# Side-chain changes in an antibody Fv against a Geodermatophilaceae ester cyclase

Target ester cyclase sequence (possibly a single domain): MTPEENVAAVRRLVDTCVNAHRADLLDDHVNADVRVHAATPGDSPETVGIEELRAAFRGLRTVLGDLHVTVDDVVAAGDRVVVRWTATGVHTGELAGVPATGRPVRWGGTDVYRLDDGRIAEWWRNDDQAGLLAQLTAVAPA

Starting Fv sequences: VH: QVQLVESGPGRVKPSQTLSLTCTVSGDSLDLLKRKWNWIRQPAGKELEWIGRILNLFMISYNPSLKSRVTISVDRSKNEFSLTLNSVTAADTAVYFCGREEGRGRLSYWGQGTLVTVSS VL: AIQMTQSPSTLSASVGDRVTITCRASQDIGSYLAWYQQKPGKAPKLLIYDASTLQSGVPTRFSGSGSGTEFTLTISSLQPDDFASYYCQQAYSYRTFGRGTKVEIK

The predicted pose of the binder on its target:
């Protein structure tokens, strides 16, 4: 697969499984044995599989209304795709033990994907969850 | 002083759902710097890790249990919880909650609570 | 899943003895290994993390070594308080405990 074809594959994942809320279709976009690196920096390597990823996407949809991910930049070389993205949504459900606030949220990240024959085989996630949590727990300005 | 205390029923009937809560005191339930774990130990047997909260969005589960287990958080009560569905006698164990500093460093443990699965 | 083979399962020793307990991982886990002490009816107590780093408040007679697949916990001079069970735990992928080593009075 060319780097251009790999970019298209990652864009289809974002469009379908995230923006169209079709986590049920993850099997079309990632390998059955996909390795997702979800651990925070400084922790041990923690890999999770397709079912943990599906649960995360389904859960995210239930707590953030109008969730949308914008792909800001894409860089591809060899079997790698790197995506810089911004996510927006509305805090409509309990998230990380914080009751719904109804406030808009905006955060971002950079993900690295390794492609294998048009499907994601490995996925490194790095998003600003500290910034998101701060938005959820912030005291309203005076 | 950081303390973790497990609470829940001591006996659960087969095929029912086991539910436990870990109450954290002396610390906030930080989901980004700390990893909050459930571990169990059947009598006279090895410890079995059940799962841990990875971050705001993801929880890691023991593959052998993941179809039956759910871990959840209530920050307003400074608690996290375990639900294990469809229990059998094999689920009889002492259940511990633990605070991990990351990298497997479980530096704080609750005292444990015995759950017996019996008719 | 990564399996941890711990040996011996039981060890008889006297106060003052040097005690060595080993763990073997079924694959390379780097240095993502911890050691715990557990007494009957109590929660495990962390002794060693990152294979060789001593947890704060743990006596210096405890030490850990190894990397990759082979790991050792050593008690340089066994004390009466050290008669307990000992568990290794890998943290490279998920968490897996060894079956334990019971250290008994001879």

Heavy- and light-chain residues carry the prefixes H: and L:, and target residues carry none. Numbering is sequential along each chain. All structures and binding outcomes here were predicted by computer, not measured.

The site had two parts. An acidic target loop, Asp43 to Glu46, met H:Arg52, CDR-H3 and the light chain. Beside it, CDR-H2 lay against a largely nonpolar patch formed by Leu60, Leu95, Ala96 and the helix bearing Gln129, Leu132 and Leu133. Each design was built on and compared with the best one so far, called the reference.

Design 1. H:Y61K replaced a CDR-H2 tyrosine that had no steady contact with the target. The prediction was an improvement on the starting Fv, and this design became the reference. The lysine made no steady contact either, so the contacts did not explain the gain.

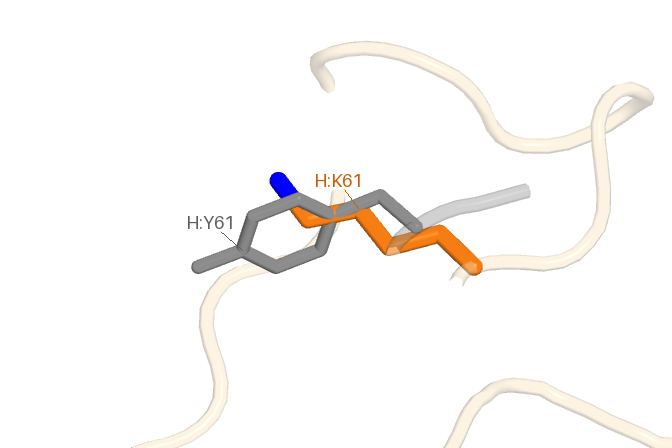
H:Y61K, with the old side chain gray and the new one orange; target residues, blue in these close-ups, are too distant to be drawn here. Here and below, any dashes link polar atoms that lie close in one sampled model; some don't hold up in repeat predictions, and the text doesn't count them.

Design 2. H:M58L changed a CDR-H2 methionine that rested against Val48, Leu53 and Ala56. The variant was predicted to bind about equally well and was not kept. The leucine only grazed Glu52 and Ala56, while framework H:Lys66 gained a salt bridge to Glu52, which may have offset the looser packing.

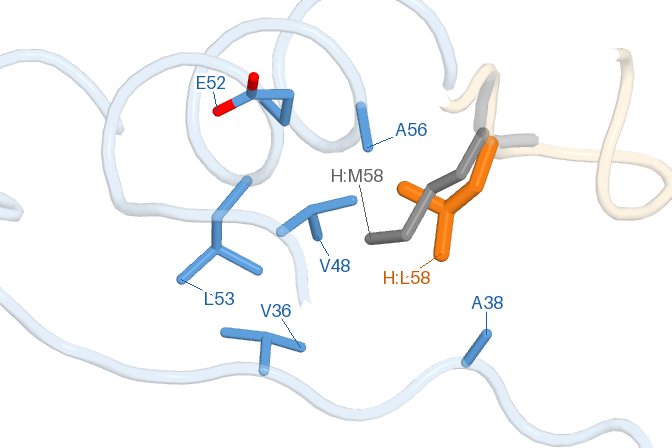
H:M58L among Ala38, Val48, Glu52, Leu53 and Ala56.

Design 3. H:N55Y+H:F57I altered two CDR-H2 residues. H:Asn55 had hydrogen-bonded to the Ala38 backbone and leaned on Gln129, while H:Phe57 had nestled among Leu60, Leu95, Gln129 and Leu132. The pair was strongly unfavorable for predicted binding and was dropped. The model found no reliable placement for the Fv. Crowding by tyrosine or underfilling by isoleucine could have been responsible.

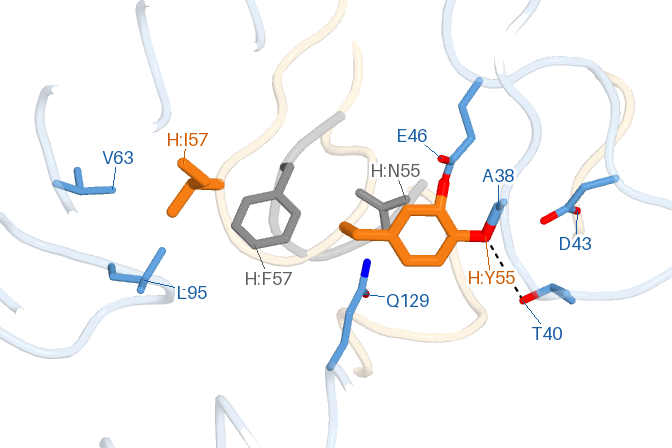
H:N55Y+H:F57I with Ala38, Glu46, Leu95 and Gln129.

Design 4. H:R34K+H:S60G+H:R103G+L:A91G touched four CDRs. H:Arg34 had no steady partner, H:Ser60 had hydrogen-bonded to Glu46, H:Arg103 to Gly42 and Asp43, and the L:Ala91 backbone to Ser44. Once these changes were introduced, the predicted interaction weakened, and the reference stood. H:Lys34 stayed out of contact, and of those bonds only the backbone one to Asp43 survived. Three glycines probably loosened the hold on the acidic loop, though no single change could be blamed.

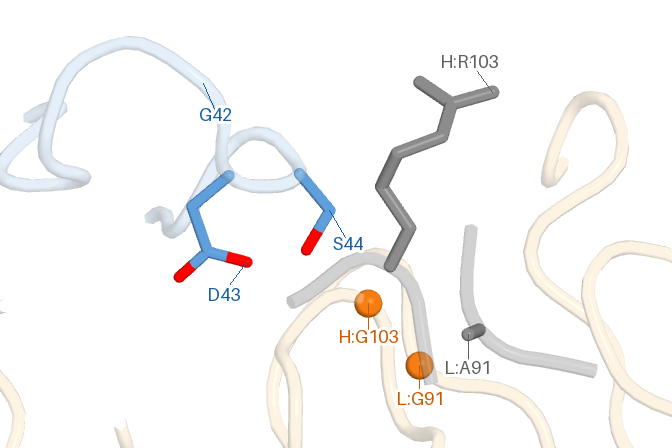
H:R103G+L:A91G beside Gly42, Asp43 and Ser44.

Design 5. H:S28P+L:S93G replaced a CDR-H1 serine with no steady target contact and a CDR-L3 serine that brushed Glu46. Here the takeaway was that predicted binding improved, making this the new reference. The contacts at both positions were unchanged and offered no explanation. Proline restricts a backbone and glycine frees it, so either might have favored a useful loop shape.

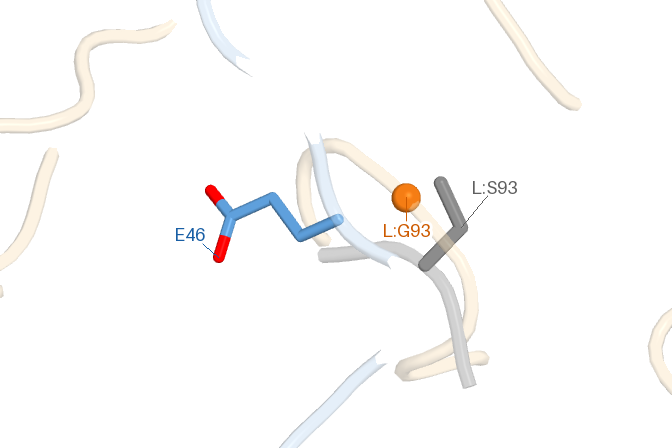
L:S93G near Glu46.

Design 6. L:Y92D changed a CDR-L3 tyrosine that lay against Pro45 and shared a backbone hydrogen bond with Glu46. This appeared to make the Fv a weaker binder in the model, and it was set aside. The aspartate only skimmed both residues. It probably suffered from losing the ring that covered the proline and from bringing negative charge to an acidic loop.

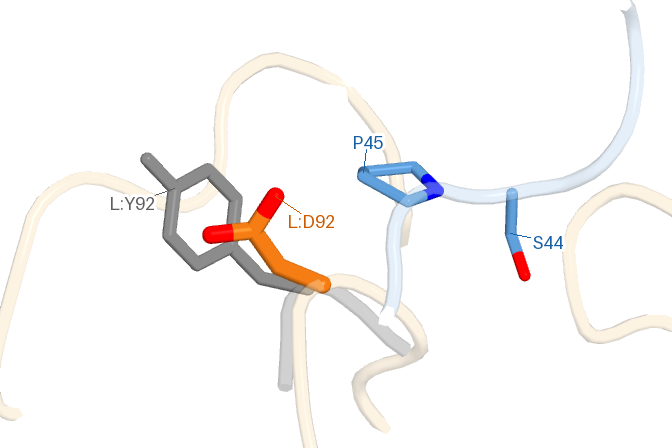
L:Y92D beside Ser44 and Pro45.

Design 7. H:N55Q+H:L56I+H:I59F+H:G102S changed three CDR-H2 positions and one in CDR-H3. H:Asn55 had contacted Ala38 and Gln129. H:Leu56 had packed against Gln129 and Leu133, with a backbone hydrogen bond to Gln129. H:Ile59 had grazed Glu52, and H:Gly102 Asp43. The prediction was a large regression from the reference, which stayed. H:Gln55 hydrogen-bonded to Arg125, H:Ile56 moved to Leu95 and Ala96, H:Phe59 remained peripheral and H:Ser102 had no steady partner. H:Phe57 also lost Gln129 and Leu132, suggesting that the combination pulled CDR-H2 off the helix.

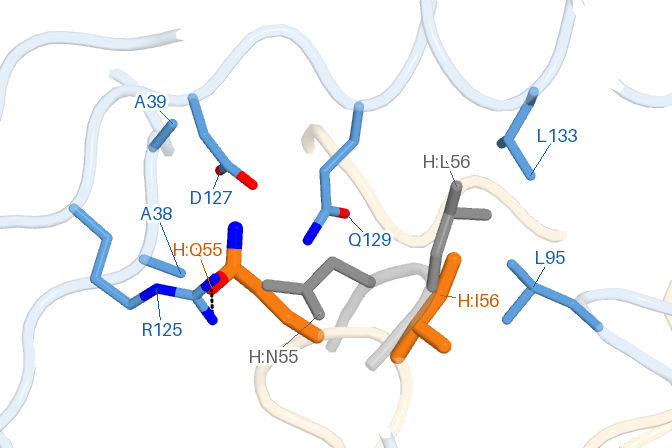
H:N55Q+H:L56I with Ala38, Leu95, Arg125, Gln129 and Leu133.

Design 8. H:L54E replaced a CDR-H2 leucine in light contact with Ala38, Glu46 and Val48. The variant was predicted to bind far worse and was discarded. The glutamate found no steady partner. The H:Arg52 salt bridge to Glu46 and the H:Asn55 bond to Ala38 disappeared, despite new light-chain contacts. A carboxylate so near Glu46 probably disturbed its neighbors, and the leucine's nonpolar bulk may also have been missed.

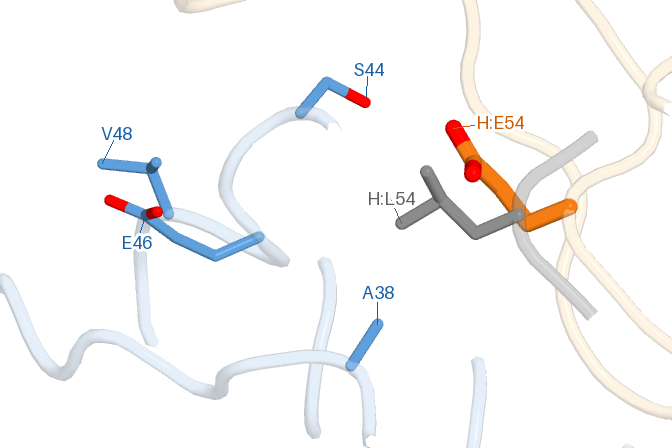
H:L54E with Ala38, Ser44, Glu46 and Val48.

Design 9. H:K35R+H:R52T+H:L56N+H:M58Y changed CDR-H1 and CDR-H2. H:Lys35 had brushed Thr40 and Asp43, and H:Arg52 had formed salt bridges with Asp43 and Glu46. H:Leu56 had held Gln129 and Leu133, and H:Met58 had sat against Ala38, Leu53 and Ala56. The set was highly unfavorable for predicted binding and was not kept. No dependable complex emerged, plausibly because charge pairing and nonpolar packing were disrupted together.

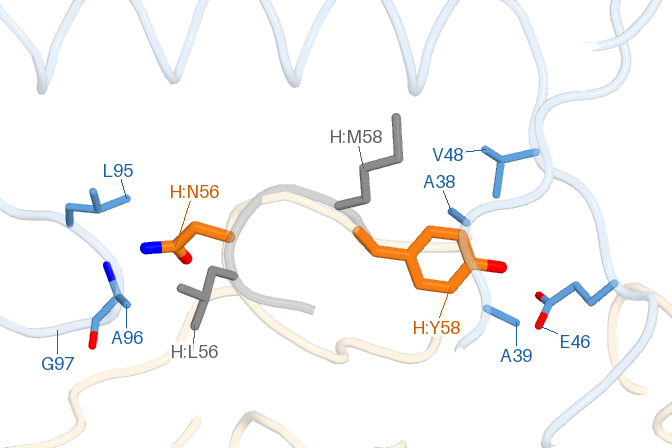
H:L56N+H:M58Y laid onto the reference pose, with Ala38, Glu46, Val48, Leu95 and Ala96.

Design 10. H:L56T changed only the leucine that lay against Gln129 and Leu133. With threonine in place, the predicted interaction weakened sharply, and the reference stood. The Fv could not be placed with confidence. Threonine is shorter, more polar and branched close to the backbone. Isoleucine shares that branching and had also lost the helix in design 7, so leucine's shape probably mattered as well as its hydrophobicity.

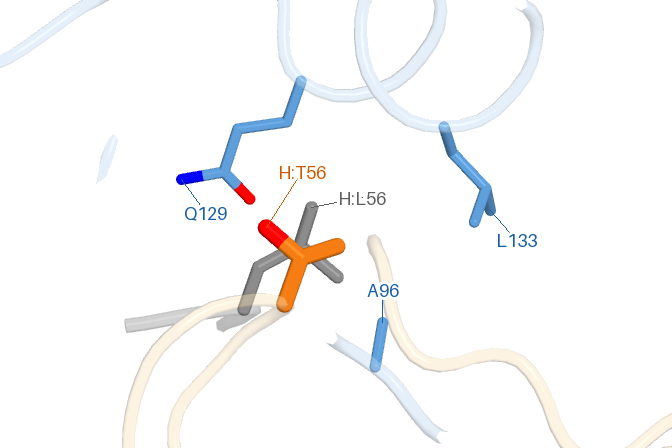
H:L56T with Ala96, Gln129 and Leu133.

Design 11. H:F57W enlarged the ring seated among Leu60, Leu95, Gln129 and Leu132. Predicted binding held steady, and the change was not adopted. Tryptophan kept those partners, reached Trp107 and hydrogen-bonded to Asp127, but H:Leu56 lost Leu133. The pocket seemed to accept a larger aromatic, with gains and losses roughly cancelling.

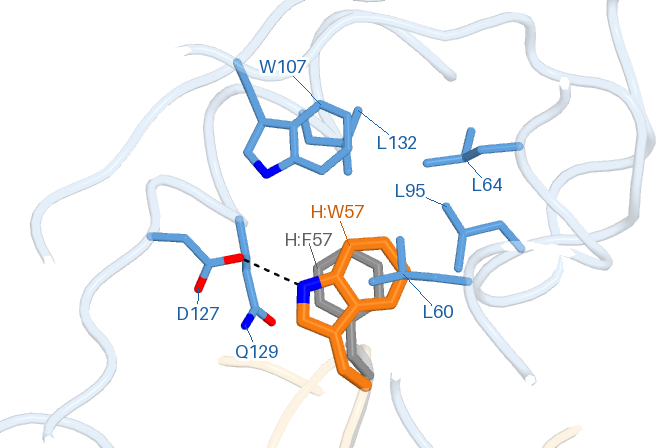
H:F57W among Leu60, Leu95, Trp107, Asp127, Gln129 and Leu132.

Design 12. H:R52I+H:N55Y replaced the arginine paired with Asp43 and Glu46 and the asparagine bonded to Ala38. The model suggested a much weaker binder, which was dropped. H:Ile52 had no steady contact, while H:Tyr55 packed against Ala38 and Gln129 and hydrogen-bonded to Arg125. The Fv shifted, and H:Leu56 let go of the helix. Either the missing charge or the added bulk could have caused this.

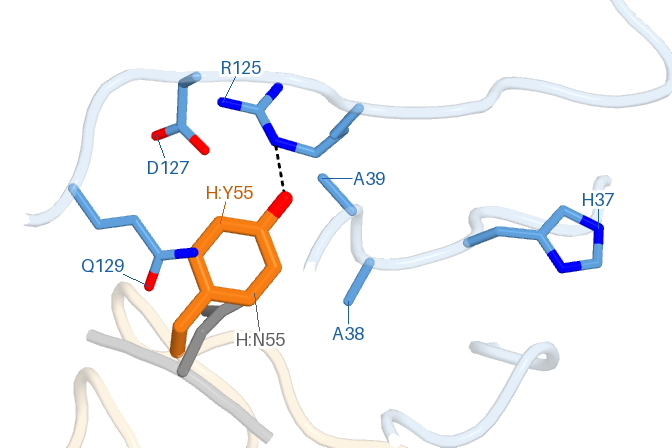
H:N55Y with Ala38, Arg125, Asp127 and Gln129.

Design 13. H:L56Q+H:E100Y changed the leucine against Gln129 and Leu133 and a CDR-H3 glutamate that sat near the like-charged Asp43. The prediction was a steep decline, so the reference remained. No trustworthy binding arrangement was found. Given design 10, losing the leucine was the likelier cause, and any benefit of removing the charge clash could not be seen.

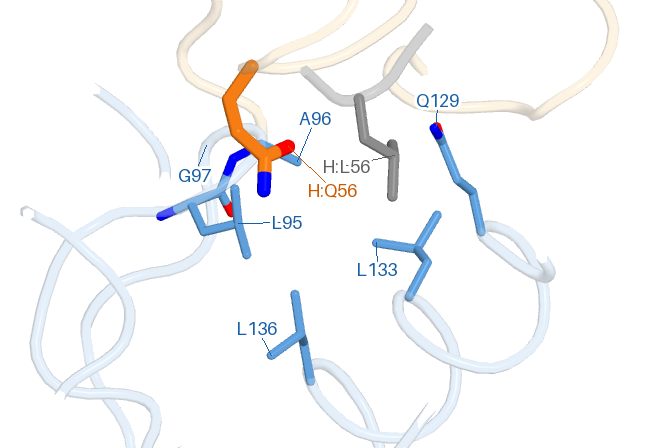
H:L56Q laid onto the reference pose, with Leu95, Ala96, Gln129 and Leu133.

Design 14. H:L54G+L:Y94G removed two lightly engaged side chains. H:Leu54 had brushed Ala38, Glu46 and Val48, and L:Tyr94 in CDR-L3 had skirted Glu46 to Gly49 and Glu52. The variant was predicted to bind much more weakly and was not kept. Neither glycine made steady contact. H:Arg52 lost both salt bridges, and H:Asn55 traded Ala38 for Glu46. This echoed design 8, suggesting that H:Leu54 supported its neighbors, although the tyrosine may also have mattered.

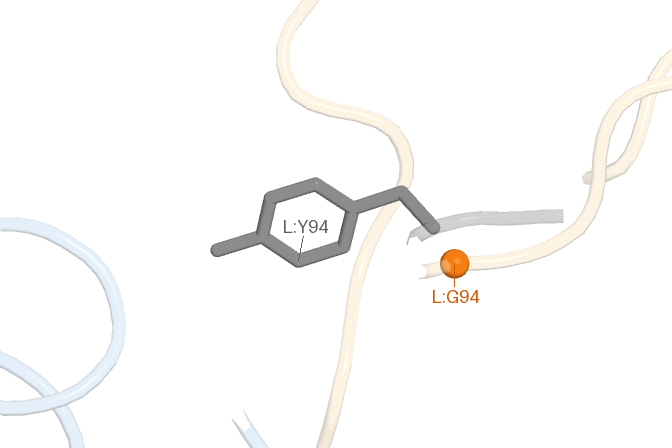
L:Y94G, with the old binder laid onto the new pose and no target residue near enough to draw.

Design 15. H:L31V+H:N55D+H:M58L+H:I59K changed one CDR-H1 and three CDR-H2 residues. H:Leu31 had rested on Ala96, H:Asn55 on Ala38 and Gln129, and H:Met58 on Ala38, Leu53 and Ala56, while H:Ile59 had grazed Glu52. The set was favorable for predicted binding and became the reference. H:Asp55 formed a salt bridge with Arg125 and kept Gln129, and H:Leu58 packed against Ala38, Val48, Glu52, Ala56 and Arg125. H:Val31 lost contact, H:Lys59 stayed peripheral, and H:Lys35 settled onto Thr40 and Asp43. The salt bridge was a plausible contributor, since H:M58L alone had been neutral, but the aspartate was never tested by itself.

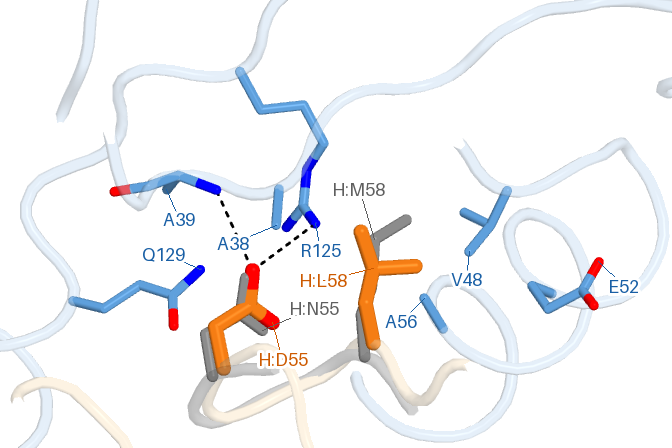
H:N55D+H:M58L with Ala38, Val48, Glu52, Ala56, Arg125 and Gln129.

Design 16. H:R103Y replaced the CDR-H3 arginine that lay against Asp43 and bonded to it through its backbone. The predicted interaction stayed about the same, and the change was not adopted. Tyrosine only grazed Asp43, and H:Lys35 lost its packing against the loop. A new hydrogen bond from L:Tyr94 to Glu52 may have compensated.

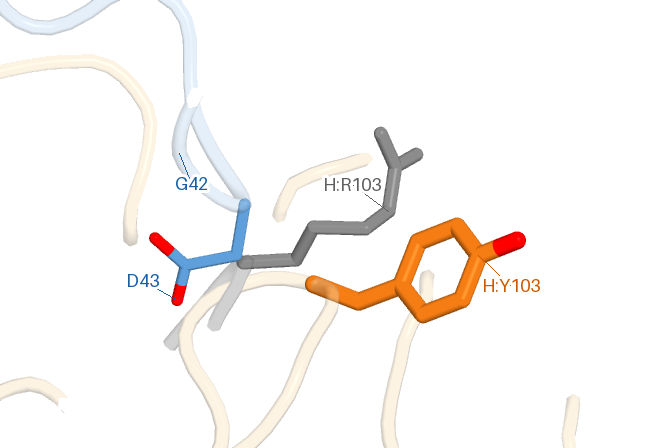
H:R103Y beside Gly42 and Asp43.

Design 15 was the best overall, with a confidently modelled interface and far better predicted binding than the start. It carried H:S28P+H:L31V+H:N55D+H:M58L+H:I59K+H:Y61K+L:S93G.

Final Fv sequences: VH: QVQLVESGPGRVKPSQTLSLTCTVSGDPLDVLKRKWNWIRQPAGKELEWIGRILDLFLKSKNPSLKSRVTISVDRSKNEFSLTLNSVTAADTAVYFCGREEGRGRLSYWGQGTLVTVSS VL: AIQMTQSPSTLSASVGDRVTITCRASQDIGSYLAWYQQKPGKAPKLLIYDASTLQSGVPTRFSGSGSGTEFTLTISSLQPDDFASYYCQQAYGYRTFGRGTKVEIK

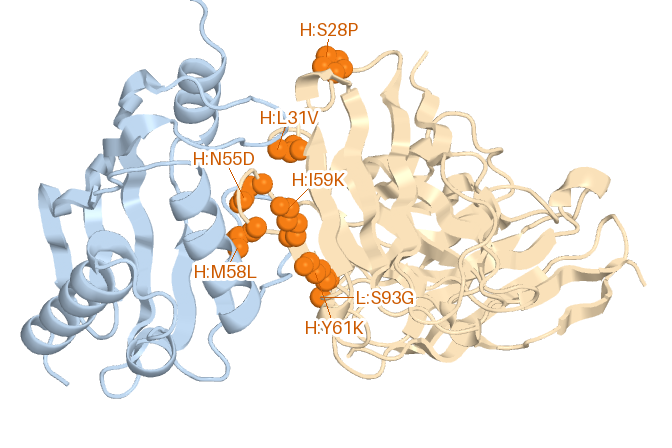
The final complex, with the target pale blue, the Fv pale orange and side chains that differ from the start as orange spheres.

Against this target, the predictions favored an interface centered on CDR-H2. The nonpolar patch was best served by H:Leu56 against Gln129 and Leu133, and by phenylalanine or tryptophan at H:57 among Leu60, Leu95 and Leu132. Leucine at H:54 and leucine or methionine at H:58 suited the area around Ala38 and Val48. At H:55, the best design placed a short acidic side chain opposite Arg125. Glutamine and tyrosine also reached that arginine, but appeared only in poorly faring combinations.

At the acidic loop, the predictions favored H:Arg52 paired with Asp43 and Glu46, an aromatic at L:92 over Pro45, and intact hydrogen bonds from H:Ser60 and L:Ala91. H:103 tolerated tyrosine. Changes with little or no contact, H:Y61K and H:S28P+L:S93G, also improved predicted binding, for unclear reasons. The predictions argued against replacing H:Leu56 with polar or β-branched residues, adding negative charge near Glu46, or cutting side chains along the acidic loop back to glycine.